An arginine on one of the target's helices stood out from the binding site, its long, positively charged side chain next to a patch of alanine, leucine, isoleucine and methionine. The target was a bacterial HPr domain-containing protein, and the partner was a 94-residue minibinder that faced it with two helices. All structures and changes in binding described here were computed, and none was checked by measurement.

Target sequence: MGLTRNLTITNELGLHARTAAKIARLAEEADDNVYIIKDGQEVDATDILDIMGLYCPRGTRIILRIADPADMKVLDRIAEQIESGFGES

Starting binder: ETITEDEFLIKLNKRIRKILKQLKKVKKSGKKKSKKKAKAKKKQLAEMVKTLNAIFYAEQKFNKLAKKDGKIKSFTVTKNLGGEEYEVILEKED

Co-folded model of the target and the binder:
């Protein structure tokens, strides 16, 4: 039962306003909390400003975490966005 | 000024990051008047998040219209950023 995904940011601009908003919109679909963790700093994945405040340029390693296994589909969808670089160069 | 959605979001991102940096500096000082400065910067950030959400709302409306009517190729919204008015062009995504 995997409640976390270890991911690396691959798109040129990293987690900026557009990509943070994409994550937040997907995280809003979860029944329970979704978190992004960088270097031990944890933020609510529904908060665009907190995501941007983590400062995750290309190459940054993050952990994506859900609180409830029922939200696995949301975890997978966010991970797919990050792995594909959000469709950006 | 006319601008693509992507170009506008890049500008918006730069301004949000600048204000986030300024907010960190204000909070570090710990002075009494820094609470007032922090509140002002939080207000600027809230307005920029409103602008960001408005762009995504317009994007949702455009995608709905384009799906219903294949002749609709683009949609324009007017937004202010940094005291400058932009006509932001939304175009069909792949």
């Amino acid at each position: 039962m995997g409640l976390t995904r270890n991911l690396t940011i691959t798109n040129e601009l990293g987690l900026h306003a557009r990509t943070a908003a994409k994550i937040a919109r997907l995280a809003e679909e979860a029944d329970d909390n979704v978190y992004i963790i960088k270097d031990g700093q944890e933020v609510d994945a529904t908060d665009i400003l907190d995501i941007m405040g983590l400062y995750c340029p290309r190459g940054t390693r993050i952990i994506l975490r859900i609180a409830d296994p029922a939200d696995m589909k949301v975890l997978d969808r966010i991970a797919e966005q990050i792995e594909s670089g959000f469709g950006e160069s | 000024e006319t601008i693509t959605e992507d170009e506008f979001l890049i500008k918006l991102n730069k301004r949000i990051r600048k204000i986030l940096k300024q907010l960190k500096k204000v909070k570090k000082s710990g002075k009494k008047k820094s609470k007032k400065k922090a509140k002002a910067k939080k207000k600027q950030l809230a307005e920029m998040v409103k602008t960001l959400n408005a762009i995504f709302y317009a994007e949702q409306k455009f995608n709905k219209l384009a799906k219903k009517d294949g002749k609709i190729k683009s949609f324009t919204v007017t937004k202010n950023l940094g005291g400058e008015e932009y006509e932001v062009i939304l175009e069909k995504e792949d």

Each mutant was made from the running best, initially the starting binder, and compared with it. All mutations were in the binder.

## Mutant 1: E5R, I10R, L52A

Binder E5 formed a salt bridge with that arginine, target R18. Binder I10 rested on target L13, and binder L52 on target A17, A21 and I48. The three mutations were predicted to be unfavorable, and no reliable complex emerged. Charge repulsion near target R18 or lost hydrophobic packing could each have contributed.

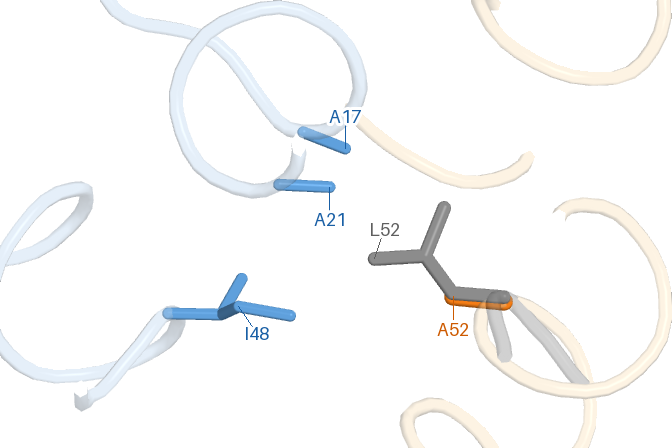
L52A, overlaid on the earlier design's pose, beside target A17, A21 and I48, with the old side chain gray, the new one orange and target residues blue. The close-ups each come from a single predicted structure, whose polar contacts are dashed; the text goes by what most predictions agree on, which may be fewer bonds.

## Mutant 2: L45R

L45, on the binder's second helix, packed against target L49. According to the prediction, L45R bound far worse than the running best. Its position on the target became uncertain, plausibly because a charged group is costly to bury against leucine.

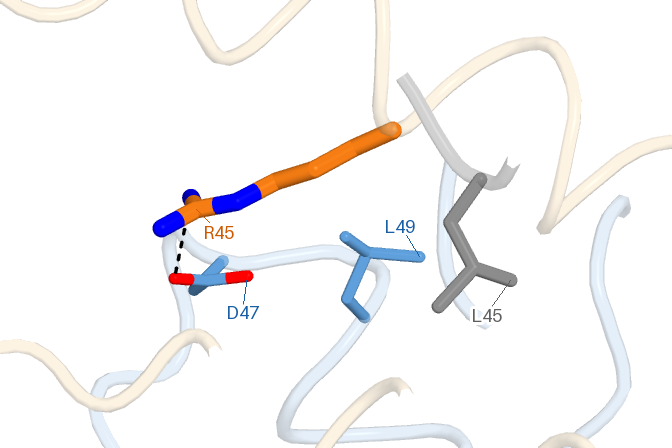
L45R with target D47 and L49.

## Mutant 3: R17E

From the binder's first helix, R17 hydrogen-bonded to the backbone of target L15 and M52. The R17E variant's modelled grip was about as tight as before, and the running best stood. Glutamate only grazed target M52, suggesting that those hydrogen bonds added little net stability.

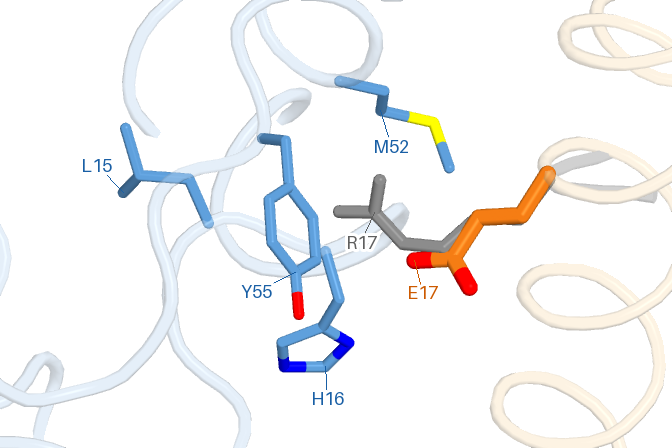
R17E with target L15, H16, M52 and Y55.

## Mutant 4: R17Y, L45F, E93W

Binder R17 bonded to the target backbone, binder L45 met target L49, and binder E93 lay in a loop without lasting target contact. Introducing the three aromatics severely compromised the predicted affinity. No dependable pose was found. A ring at binder position 45 may have fitted poorly, though its effect was not isolated.

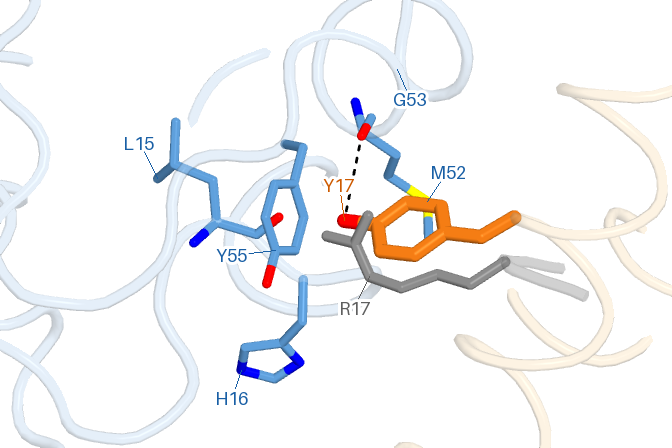
R17Y with target L15, H16, M52, G53 and Y55.

## Mutant 5: L9F, L20I, E93D

Binder L9 lay against target R18 and binder L20 against target M52, while binder E93 had no regular partner. The mutations had essentially no computed effect and were not kept. Binder F9 still packed on target R18, and binder I20 brushed target L49 and M52. Both positions seemed to tolerate another hydrophobic shape.

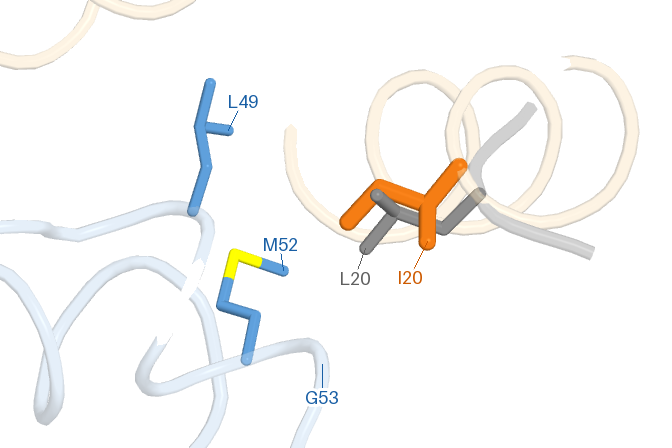
L20I with target L49, M52 and G53.

## Mutant 6: E5M, F56L, E59L

Binder E5 and E59 both paired with target R18, and binder F56 covered target A21. This variant was predicted to bind far worse than the running best. It could not be placed with confidence. Removing both carboxylates probably left the arginine poorly compensated, although F56L may also have mattered.

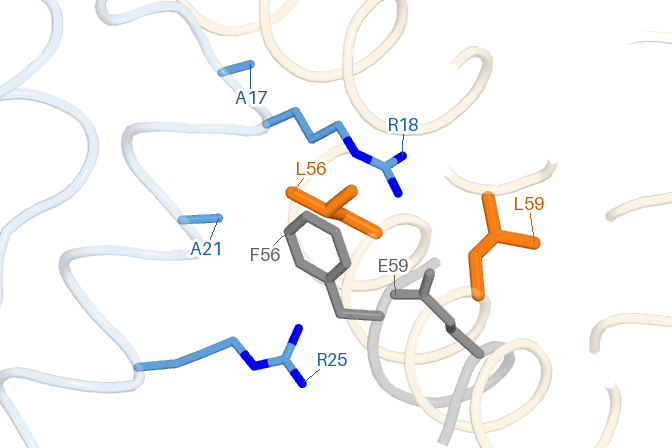
F56L and E59L, overlaid on the earlier design's pose, with target A17, R18, A21 and R25.

## Mutant 7: F56M

The ring of binder F56 sat on target A21. With F56M, the predicted grip was far tighter than before, and this mutant became the running best. Methionine kept that contact and also reached target R18 and K22. Its flexible chain probably followed the aliphatic stems of these basic residues better than a rigid ring could.

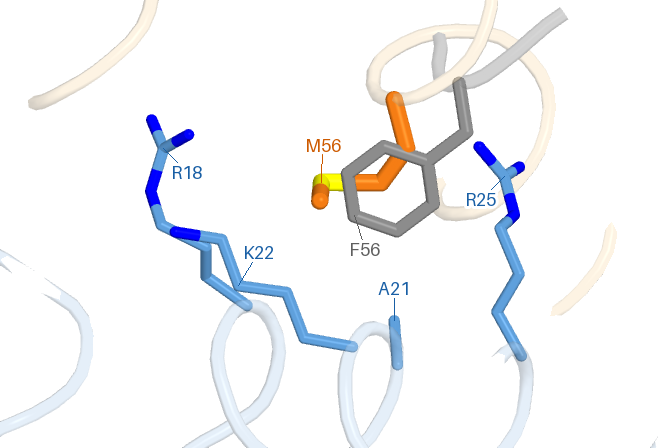
F56M with target R18, A21, K22 and R25.

## Mutant 8: I16P, R17A, L52I

Binder I16 and R17 both leaned on target M52, with the arginine also making its backbone hydrogen bonds, and binder L52 filled the patch at target A17, A21 and I48. The mutations sharply reduced the expected affinity, leaving no credible pose. Proline may have distorted the first helix, and β-branched isoleucine may have suited the patch poorly.

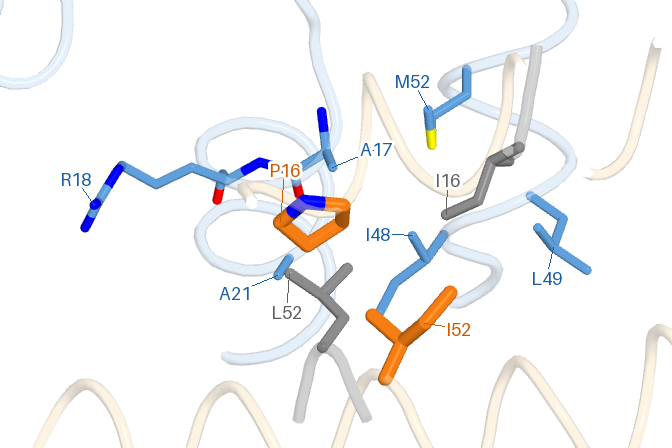
L52I and I16P, overlaid on the earlier design's pose, with target A17, R18, A21, I48, L49 and M52.

## Mutant 9: L45M

Binder L45 still rested against target L49. In the calculation, L45M was strongly unfavorable. Methionine packed on the same residue, so the contacts did not explain the loss. Since arginine had also fared badly, the position may have needed leucine's branched shape as well as its hydrophobicity.

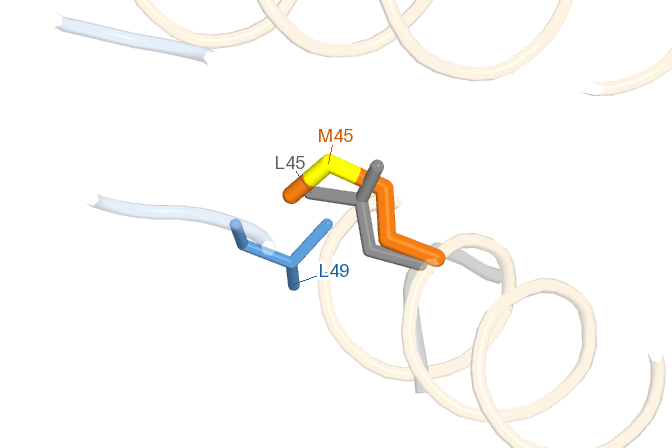
L45M with target L49.

## Mutant 10: D6S, N13M, N53W

Binder D6 formed a salt bridge with target R18. Binder N13 packed on target H16 and A17 and hydrogen-bonded to the latter's backbone, while binder N53 skimmed target I48. The prediction had this variant binding far worse than the running best. No convincing complex formed, and the lost polar contacts could not be separated from the added bulk of tryptophan.

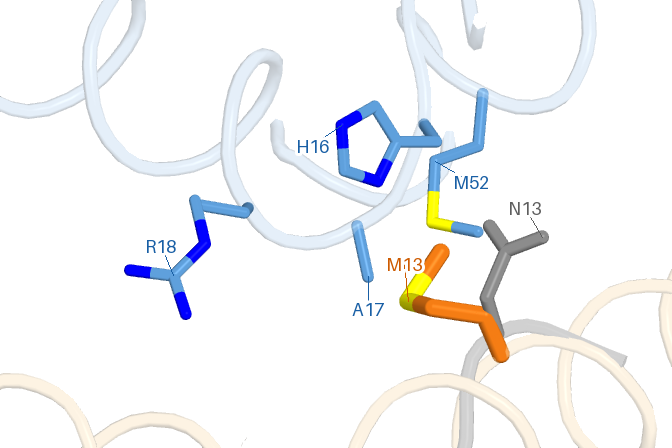
N13M, overlaid on the earlier design's pose, with target H16, A17, R18 and M52.

## Mutant 11: E1S, I16M, I55V

Of these binder residues, only I16 had a steady target partner, M52. The variant's computed grip was tighter than before, and all three mutations joined F56M in the running best. Binder M16 packed on the same target methionine, while the other two stayed out of contact. Its flexibility may have improved the fit, but the gain could not be assigned to one mutation.

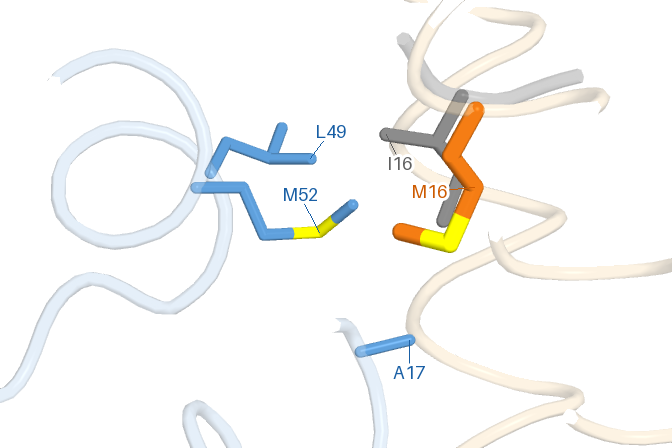
I16M with target A17, L49 and M52.

## Mutant 12: L9I, L45S, L52Y

These binder leucines touched, in order, target R18, target L49, and the patch of target A17, A21 and I48. Replacing them greatly compromised the modelled affinity. The binder had no well-defined placement. Serine probably offered too little nonpolar surface, and tyrosine may have crowded the patch.

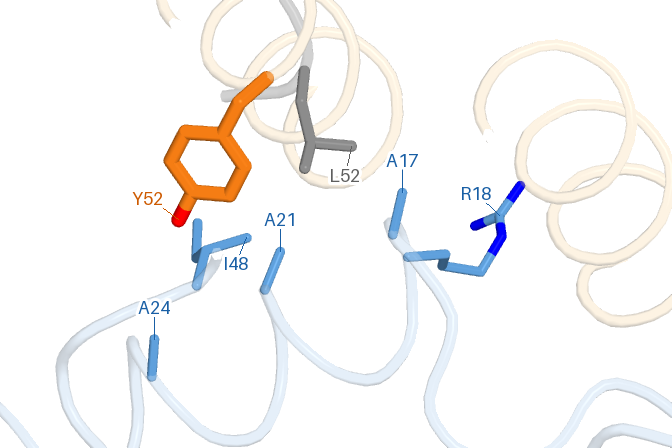
L52Y, overlaid on the earlier design's pose, with target A17, R18, A21, A24 and I48.

## Mutant 13: R17W, L52E, E59D

Binder R17 bonded to the target backbone, binder L52 occupied the nonpolar patch, and binder E59 paired with target R18. The combination was computed to be highly unfavorable, with no trustworthy pose. Burying a glutamate in the patch was a likely cost, though the other mutations may have added to it.

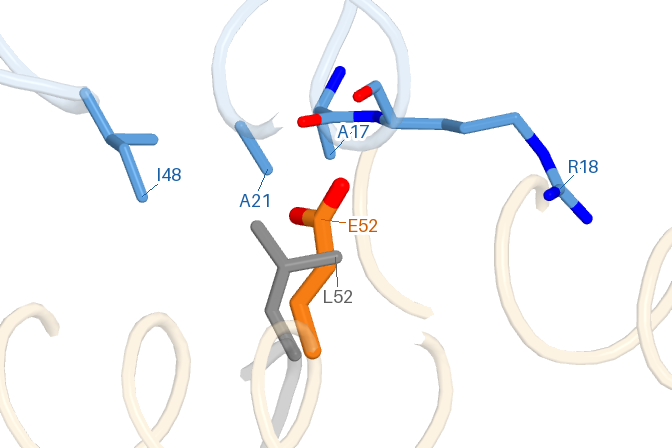
L52E, overlaid on the earlier design's pose, with target A17, R18, A21 and I48.

## Mutant 14: V77S

V77, on the binder's second strand, made no sustained target contact. According to the prediction, V77S bound much like the running best, and it was not adopted. Serine also stayed clear of the target, consistent with a position outside the interface.

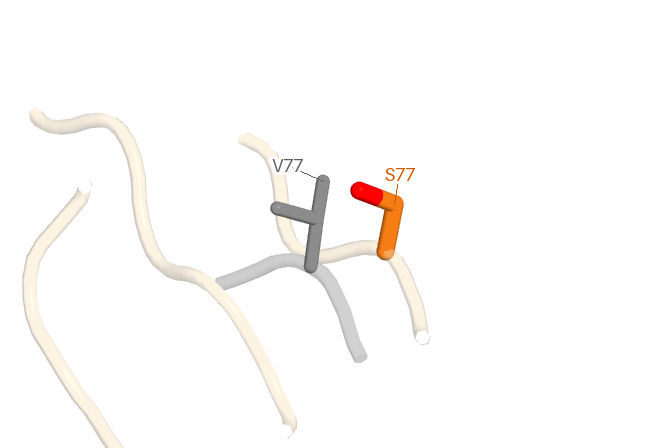
V77S, with no target residue near enough to draw.

## Mutant 15: R17D, L45A, E59D

Binder R17 reached the backbone of target L15 and M52, binder L45 met target L49, and binder E59 met target R18. The variant's expected grip was far looser than before. Binder D17 scarcely touched target M52, and binder A45 still met target L49. Binder D59 lost contact, and the salt bridge from binder E5 to target R18 also disappeared. The shorter side chains may have lacked the reach and surface of the originals.

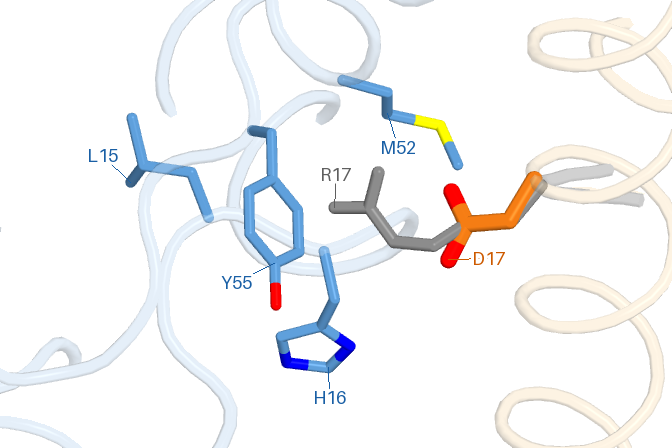
R17D with target L15, H16, M52 and Y55.

## Mutant 16: Q22E

Q22, on the binder's first helix, had no persistent target partner. Introducing Q22E roughly conserved the predicted affinity, and the running best was retained. The glutamate found no partner either, so its charge was probably too remote to matter.

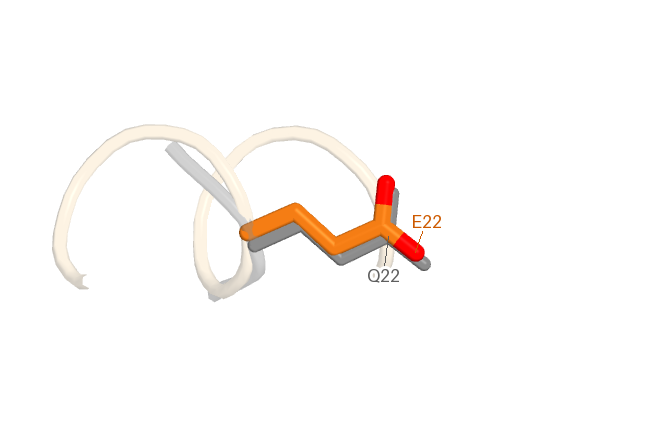
Q22E, with no target residue near enough to draw.

## Mutant 17: E47A, A66S, K79P

Binder E47 and A66, on the second helix, and K79, on the second strand, all lacked steady target contacts. The mutations had little predicted effect and were left behind. Their replacements likewise stayed off the interface, which probably explained the tolerance.

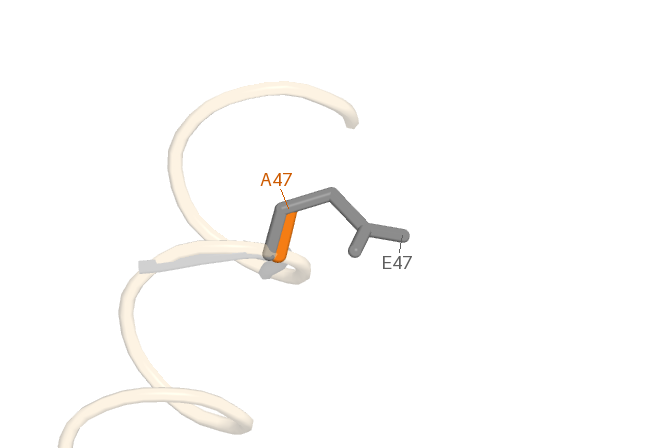
E47A, with no target residue near enough to draw.

## Mutant 18: E5A, A40K, Q60D

Binder E5 paired with target R18, binder A40 had no steady contact, and binder Q60 hydrogen-bonded to target R25. This variant was predicted to bind better than the running best and replaced it. Binder D60 formed a salt bridge with target R25, binder A5 only grazed target R18, and binder K40 remained unengaged. Binder M56 lost its contact with target K22. The new charge pair may have outweighed these losses, especially as binder D6 and E59 still held target R18, but no mutation was tested alone.

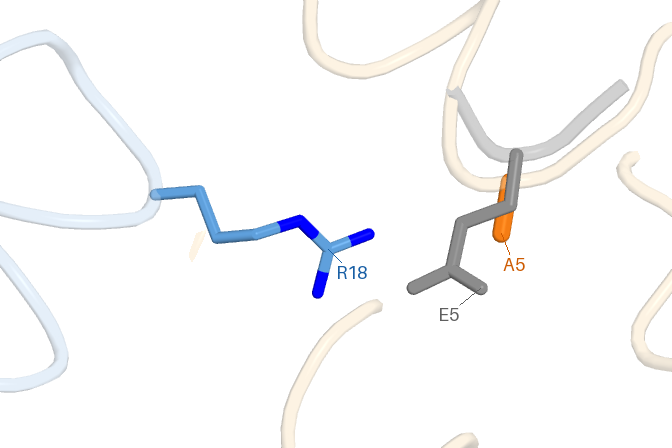
E5A with target R18.

## What the target favored

Mutant 18 was the best design overall, predicted to bind far better than the start and with a confidently modelled interface. It carried E1S, E5A, I16M, A40K, I55V, F56M and Q60D.

Final binder: STITADEFLIKLNKRMRKILKQLKKVKKSGKKKSKKKAKKKKKQLAEMVKTLNAVMYAEDKFNKLAKKDGKIKSFTVTKNLGGEEYEVILEKED

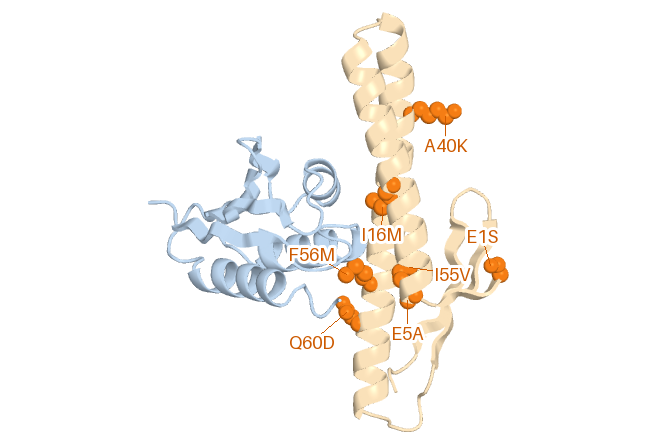
The final complex, with the target pale blue, the binder pale orange and side chains that differ from the start as orange spheres.

The predictions favored a hydrophobic center flanked by acidic partners for the target's arginines. The clearest gain came from flexible methionine at binder position 56, which finally lay across target R18, A21 and R25. Binder L45 and V49 covered target L49, binder L52 fitted target A17, A21 and I48, and binder M16 met target M52. Nonpolar binder L9 and I10 lay on target R18 and L13. Among the polar contacts, binder D6 and E59 paired with target R18, binder D60 paired with target R25, and binder N13 bonded to the backbone of target A17.

The salt bridge from binder E5 and the hydrogen bonds from binder R17 appeared dispensable. The predictions argued most directly against replacing binder L45, even with methionine. On evidence from combined mutations only, they also disfavored changing binder L52, removing or shortening the acids at binder positions 6 and 59, replacing binder N13, and putting proline in the first helix.